The target is a bacterial OmpA-like domain-containing protein: MIDLPADILFDFDKAILRADAEQSLRKAAELLGSYPTAPVKVNGHTDGKGSDAYNDPLSLRRAQAVATWLKKNSGRGSTVAGLGKRRPVADNANADGSDNPDGRQRNRRVEIVIQPAAPKAATQE

The starting binder is a nanobody, numbered sequentially along its chain: QVQLQESGGGLVQAGGSLRLSCAASAADFGSYDMGWYRQAPGKERAAAAAAFSDGDTVAADSVKGRFTISRDNAKNTVYLQMNSLKPEDTAVYYCAAWRAEDMDRAYWGQGTQVTVSS

A model of the two together, with the target as the first chain:
Amino acid sequence: MIDLPADILFDFDKAILRADAEQSLRKAAELLGSYPTAPVKVNGHTDGKGSDAYNDPLSLRRAQAVATWLKKNSGRGSTVAGLGKRRPVADNANADGSDNPDGRQRNRRVEIVIQPAAPKAATQE
Amino acid sequence: QVQLQESGGGLVQAGGSLRLSCAASAADFGSYDMGWYRQAPGKERAAAAAAFSDGDTVAADSVKGRFTISRDNAKNTVYLQMNSLKPEDTAVYYCAAWRAEDMDRAYWGQGTQVTVSS
């Protein structure tokens, strides 16, 4: 699994890849080359700010941008999901309810999932 | 304030088609992003497709190639054409509207049930 911070890939509220994101994406594509037959899934995630209505499509659009880049630049196909804010890896807020910007930054990410021992069908969505 | 009303849901056989409509009461409809969300039994509500105010669209992989979102800004309406329906498409489908400028505020319709029999 490759986690790419969304702040490296996109500007705020955007799903167009930044020019300087290509270095990180080329490194990810190189790692994919070590697993040429494994199914690949690209999952987009946001932090906890904003509604599900805002975050779900943004995360999906971002995941699609990465997947399109991988297909175009490495020939690698993938499936995409936009998971919005539903799968945090860190707390968006501290226990006292105050904001946790470091946690929110960790949650703003695109995951590239490589499954070398994956089931015969990579996804059933 | 924006009010949304879905229509077009119902019972359909697998392989069939339905077209959902969402009529919006909004003074500046063209500035809103619009989307169709669905909540299947026992699952969280998730975006099926979205049509952004800039003209771009996205669709979840589970519906890509089968569902097409479109919008008619003159009629303040967004549509979801659903083809090749499968039992797993059974869900309550919700229309939503939002803007990036006010990402905490979203407007939701009441939902319309789509049931696909096998």
């Amino acid at each position: 699994m490759i986690d790419l911070p969304a702040d490296i890939l996109f500007d705020f509220d955007k799903a167009i890849l930044r020019a300087d994101a290509e270095q990180s994406l080329r490194k990810a594509a190189e790692l994919l080359g070590s697993y040429p037959t494994a199914p690949v899934k690209v999952n987009g995630h946001t932090d906890g700010k904003g509604s599900d209505a805002y975050n779900d499509p943004l995360s999906l659009r971002r995941a699609q941008a990465v997947a399109t880049w991988l297909k175009k630049n490495s020939g690698r196909g993938s499936t995409v999901a936009g998971l919005g804010k539903r799968r945090p890896v860190a707390d968006n807020a501290n226990a006292d309810g105050s904001d946790n910007p470091d946690g929110r930054q960790r949650n703003r990410r695109v995951e590239i999932v490589i499954q070398p021992a994956a089931p015969k069908a990579a996804t059933q969505e | 304030q924006v009010q949304l009303q879905e229509s077009g849901g119902g019972l359909v056989q697998a392989g069939g088609s339905l077209r959902l409509s969402c009529a919006a009461s909004a003074a500046d409809f063209g500035s809103y992003d619009m989307g169709w969300y669905r909540q299947a039994p026992g699952k969280e509500r998730a975006a099926a497709a979205a049509a952004f105010s800039d003209g771009d669209t996205v669709a979840a992989d589970s519906v890509k190639g089968r569902f097409t979102i479109s919008r008619d800004n003159a009629k303040n309406t967004v549509y979801l054409q659903m083809n090749s329906l499968k039992p797993e498409d059974t869900a309550v489908y919700y229309c939503a509207a939002w803007r990036a400028e006010d990402m905490d505020r979203a407007y939701w319709g009441q939902g319309t049930q789509v049931t696909v029999s096998s």

All structures here are computed rather than measured, and every verdict on binding is a prediction from a modelled interface.

Problem: Is Met103→Asp, in the binder's CDR3, likely to strengthen binding?

Solution: No, it probably weakens it, so the start remains the parent sequence. Met103 packs against target Phe12, Gly50 and Tyr54, and its backbone hydrogen-bonds to target Ser51. Asp keeps no stable contact, and binder Glu44 loses its salt bridge to target Arg87. A short, charged side chain seems ill suited to this aromatic patch.

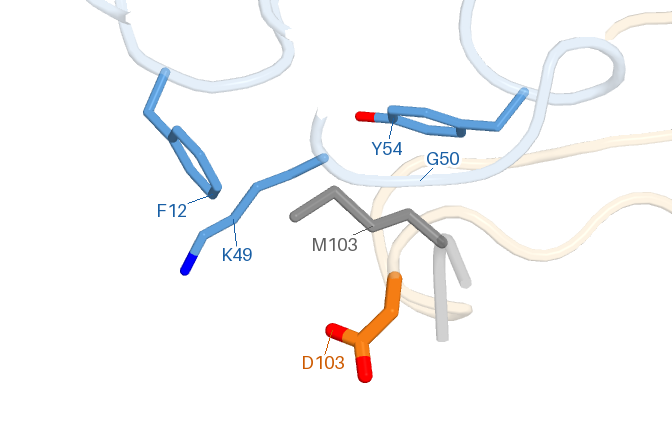
Met103→Asp near target Phe12, Lys49, Gly50 and Tyr54, with the old side chain gray, the new one orange and target residues blue. Throughout, dashed lines are the polar contacts of just the one model drawn; only those that persist from model to model count as bonds in the text.

Problem: True or false: with Phe52→Asp in CDR2, the binder no longer binds as well as the parent sequence.

Solution: True, it is predicted to bind far less well. Phe52 lies against target Pro57 and Arg61, whereas the variant cannot be placed reliably. Asp could in principle pair with arginine, but the nonpolar surface it gives up apparently matters more.

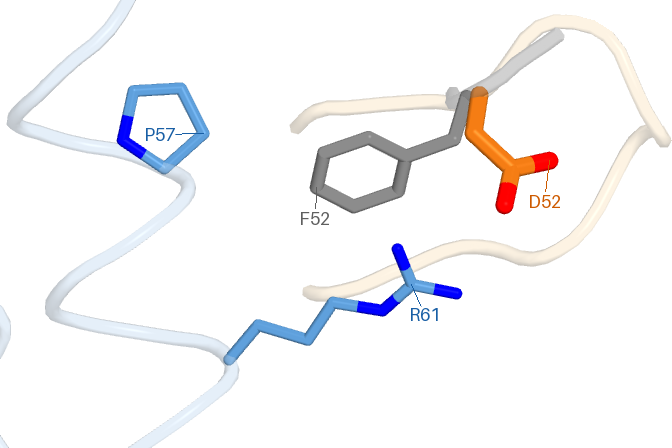
Phe52→Asp, laid onto the earlier design's pose, with target Pro57 and Arg61.

Problem: Is binding lost with Met34→Ile in CDR1?

Solution: No, a gain is predicted, and Ile34 joins the parent sequence. Neither residue makes lasting contact with the target, and binder Tyr37 even stops packing against target Asp56. The contacts do not explain the gain, though Ile may support the nanobody's own fold.

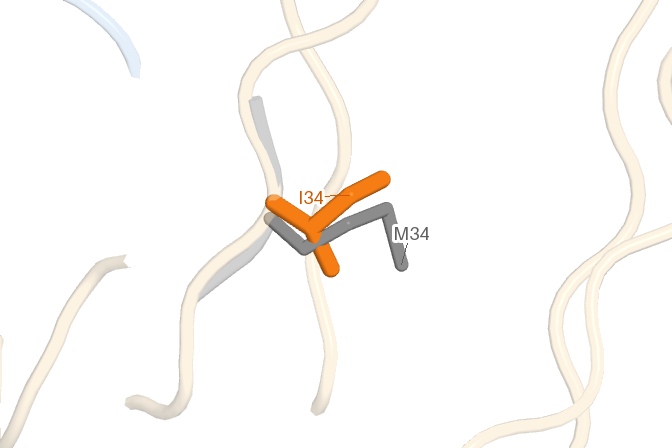
Met34→Ile, with no target residue near enough to draw.

Problem: Were the binder to carry Ala106→Gly in CDR3, how would it fare?

Solution: Likely worse than the parent sequence. Both residues only graze target Ser51 and Ala53. Glycine removes a methyl group and frees the backbone, which may loosen the loop.

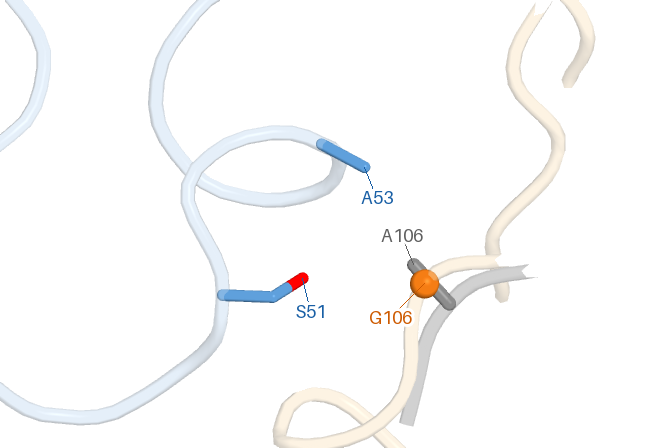
Ala106→Gly with target Ser51 and Ala53.

Problem: Give me a call on Gly30→Ser in CDR1: keep, cut, or indifferent?

Solution: Indifferent; predicted binding is about flat, and Gly30 stays. Neither residue engages the target steadily, so the added hydroxyl has no evident partner there.

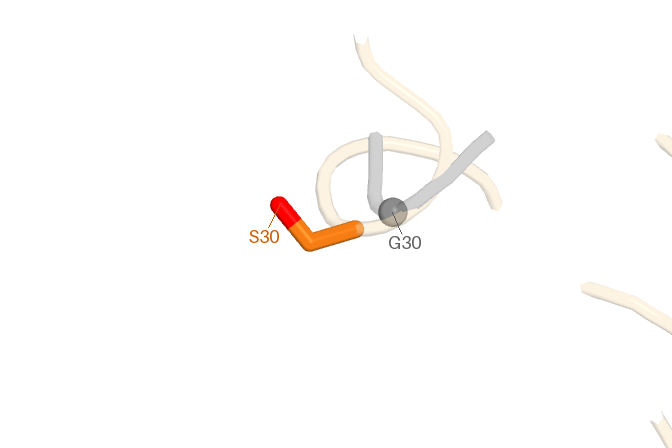
Gly30→Ser, with no target residue within drawing range.

Problem: Is Asp56→Glu in CDR2 likely to strengthen binding?

Solution: No, it probably weakens it. Both acids pack against target Arg61 and form a salt bridge with it, and binder Tyr37 regains its contact with the target's own Asp56. The contacts show no reason for the decline. Perhaps the longer, more flexible Glu pays more to hold the same bridge.

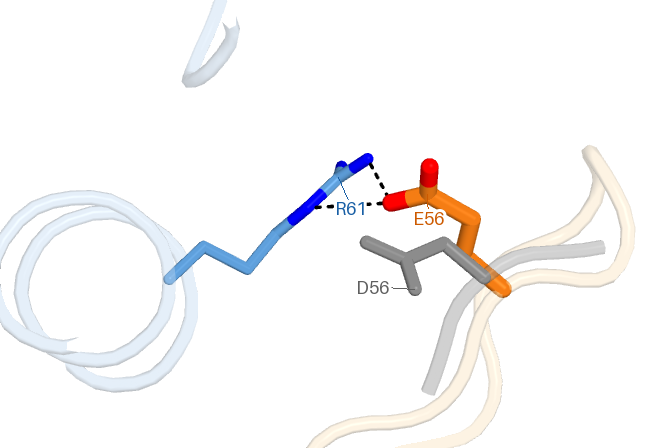
Binder Asp56→Glu with target Arg61.

Problem: True or false: with Arg99→Gly in CDR3, the binder no longer matches the parent sequence.

Solution: True, computed binding is much poorer. Arg99 only brushes target Tyr54, yet with Gly no dependable binding arrangement emerges. So light a contact hardly explains this; the arginine may instead help hold CDR3 in shape.

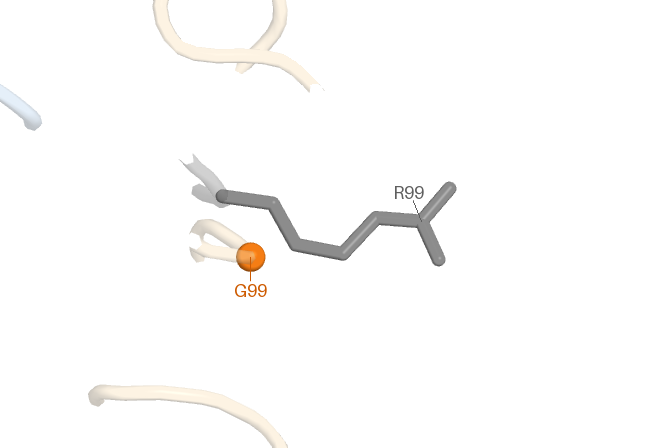
Arg99→Gly, with no target residue close enough to show.

Problem: Is binding lost with Asp104→Pro in CDR3?

Solution: Yes, predicted binding falls steeply. Asp104 hydrogen-bonds to the backbone of target Gly50, while the variant's position on the target is uncertain. Proline lacks a polar side chain and restricts the backbone, so it may both remove that bond and displace the neighbouring binder Met103.

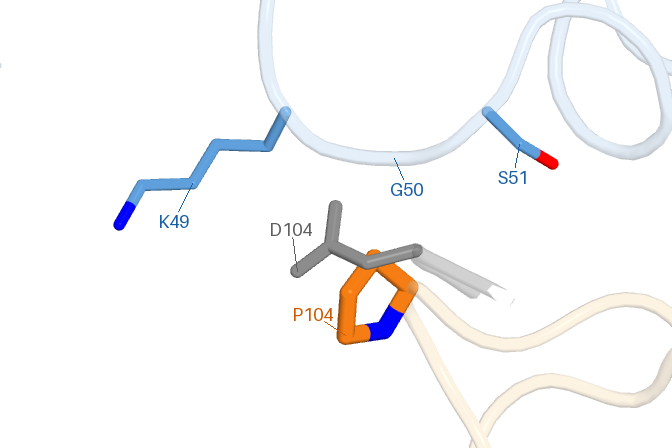
Asp104→Pro with target Lys49, Gly50 and Ser51.

Problem: Were the binder to carry Asp33→Ser in CDR1, how would it fare?

Solution: Likely better, and Ser33 is carried forward. Neither residue holds a contact with the target, but the binder's framework gains packing: Glu44 against target Arg86, and Ala47 against target Asp56 and Pro57. Removing the charge may let the binder settle more closely, an indirect effect.

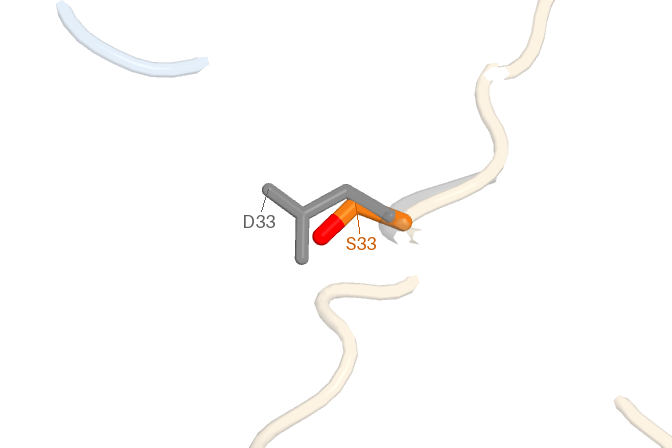
Asp33→Ser, with no target residue near enough to draw.

Problem: Give me a call on Ala96→Glu in CDR3: keep, cut, or indifferent?

Solution: Cut; modelled binding worsens greatly. Ala96 sits at the edge of contact with target Ala53, and with Glu the complex has no trustworthy placement. There is probably too little room here for a longer side chain, and burying a charge could add to the cost.

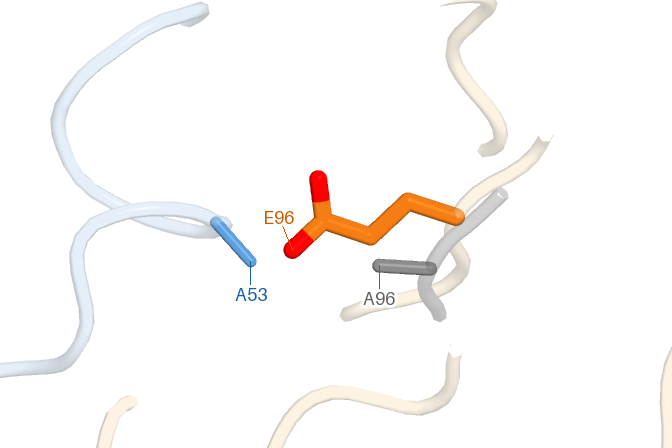
Ala96→Glu with target Ala53.

Problem: Is Ala50→Thr in CDR2 likely to strengthen binding?

Solution: No, it probably weakens it. Thr packs against target Pro57 as Ala does, but binder Glu44 loses its packing on target Arg86 and its salt bridges to both Arg86 and Arg87. The branched side chain may shift the binder enough to break these distant pairs.

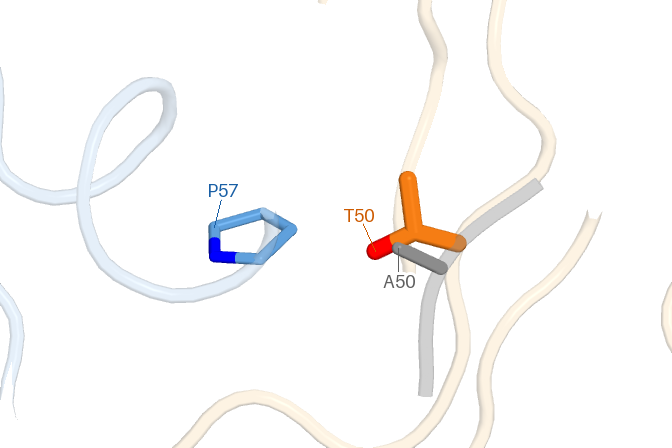
Ala50→Thr with target Pro57.

Problem: True or false: with Phe52→Met in CDR2, the binder no longer binds as well as the parent sequence.

Solution: False; it is predicted to bind better, and Met52 enters the parent sequence. Met keeps the packing against target Arg61 but gives up target Pro57, and the backbone of binder Ala59 gains a hydrogen bond to target Gln64.

Meanwhile, target Arg61 loses its salt bridge with binder Asp54 and its packing with binder Asp56, and binder Asp61 no longer rests on target Thr79. Fewer contacts need not mean a poorer fit. Taken with Phe and Asp, this suggests that position 52 needs nonpolar bulk, with a flexible chain seating better than a ring.

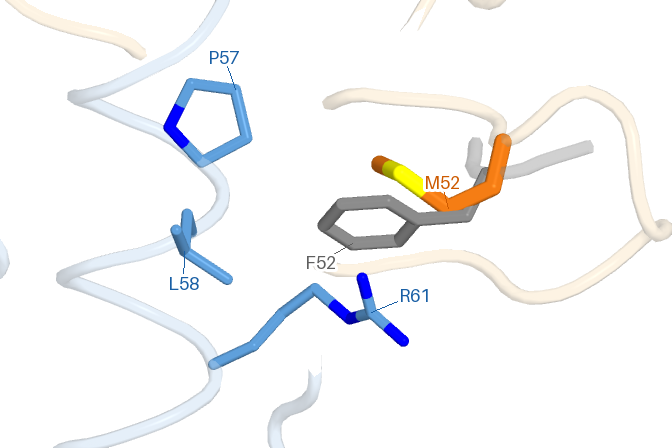
Phe52→Met with target Pro57, Leu58 and Arg61.

Problem: Is binding lost with Ala100→Pro in CDR3?

Solution: No, it is expected to be roughly preserved, and Ala100 stays. Both residues just skim target Asp13 and Tyr54, although binder Ala47 loses a backbone hydrogen bond to target Asp56. This part of the loop seems to accept proline's rigidity without profiting from it.

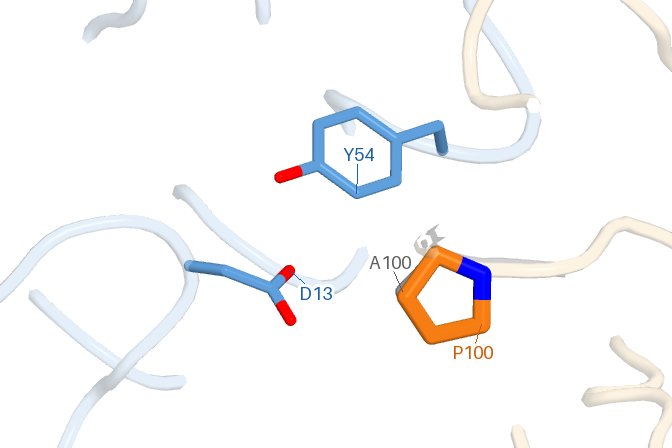
Ala100→Pro with target Asp13 and Tyr54.

Problem: Were the binder to carry Gly30→Ser in CDR1, now alongside Ser33, Ile34 and Met52, how would it fare?

Solution: Likely on par with the parent sequence, which keeps Gly30. As before, neither residue has a persistent target contact, so the intervening edits appear to give this position no new role.

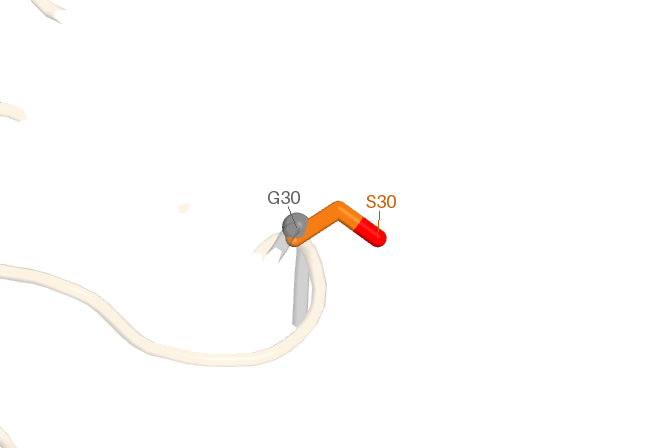
Gly30→Ser in the updated binder, with no target residue within drawing range.

Problem: Give me a call on Ala96→Trp in CDR3: keep, cut, or indifferent?

Solution: Cut; predicted binding drops sharply. Where Ala96 lightly meets target Ala53, Trp leaves the binder without a convincing fit. Since an acid and an aromatic fare similarly here, their larger size is the likely common cause.

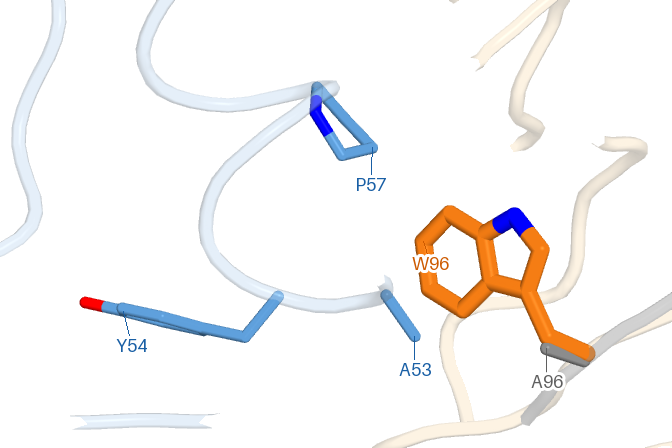
Ala96→Trp, laid onto the earlier design's pose, with target Ala53, Tyr54 and Pro57.

Problem: Is Ala106→Pro in CDR3 likely to strengthen binding?

Solution: No, it probably weakens it. Pro packs against target Ser51 and Ala53, which Ala only grazes, so closer contact does not ensure a gain. With Gly also worse, the loop may need the backbone shape that alanine prefers.

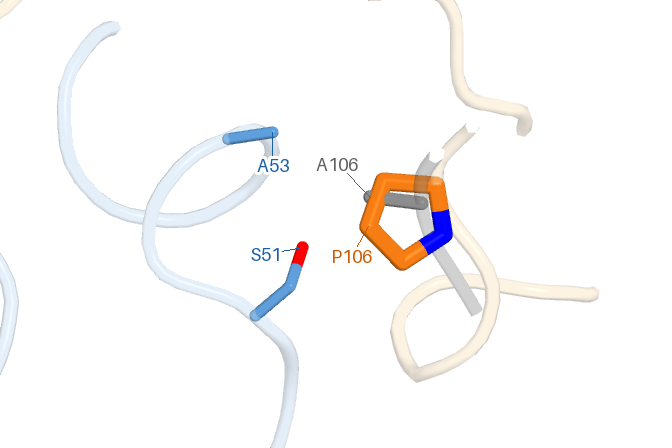
Ala106→Pro with target Ser51 and Ala53.

The best design carries Asp33→Ser, Met34→Ile and Phe52→Met, and is predicted to bind far better than the start, with a confidently modelled interface: QVQLQESGGGLVQAGGSLRLSCAASAADFGSYSIGWYRQAPGKERAAAAAAMSDGDTVAADSVKGRFTISRDNAKNTVYLQMNSLKPEDTAVYYCAAWRAEDMDRAYWGQGTQVTVSS

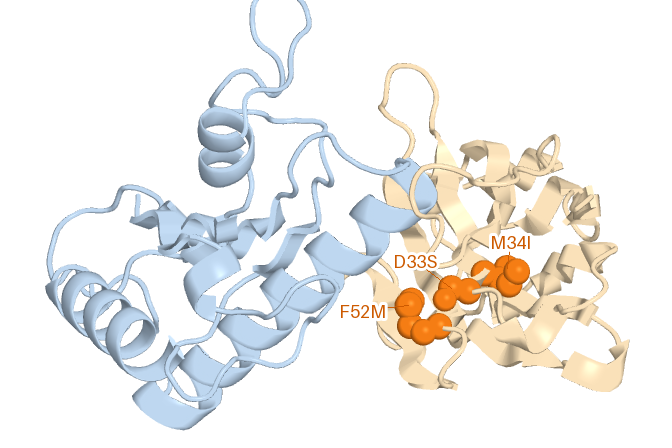
The final complex, with the target pale blue, the binder pale orange and side chains that differ from the start as orange spheres.

What does this target want? The predictions favor nonpolar cover for its helical face. Binder Tyr37, Ala47, Ala50, Trp98 and Trp108 share the patch around target Ala53, Tyr54 and Pro57, while binder Met52 and Val58 cover target Arg61, with Val58 also reaching Leu60. Of these, only positions 50 and 52 are tested: the first favors a small side chain, the second a flexible, nonpolar one.

At the target's loop from Lys49 to Ser51, the models favor Met at binder position 103 for packing and Asp at 104 for hydrogen bonding. Acids suit the target's arginines, with binder Asp56, preferred over Glu, at Arg61 and binder Glu44 at Arg86 and Arg87.

Among binder positions with little or no direct contact, the predictions favor Ser33, Ile34, Arg99 and alanine at 96 and 106. They argue against Asp at 52 or 103, larger side chains at 50 or 96, Gly at 99 or 106, and Pro at 104 or 106.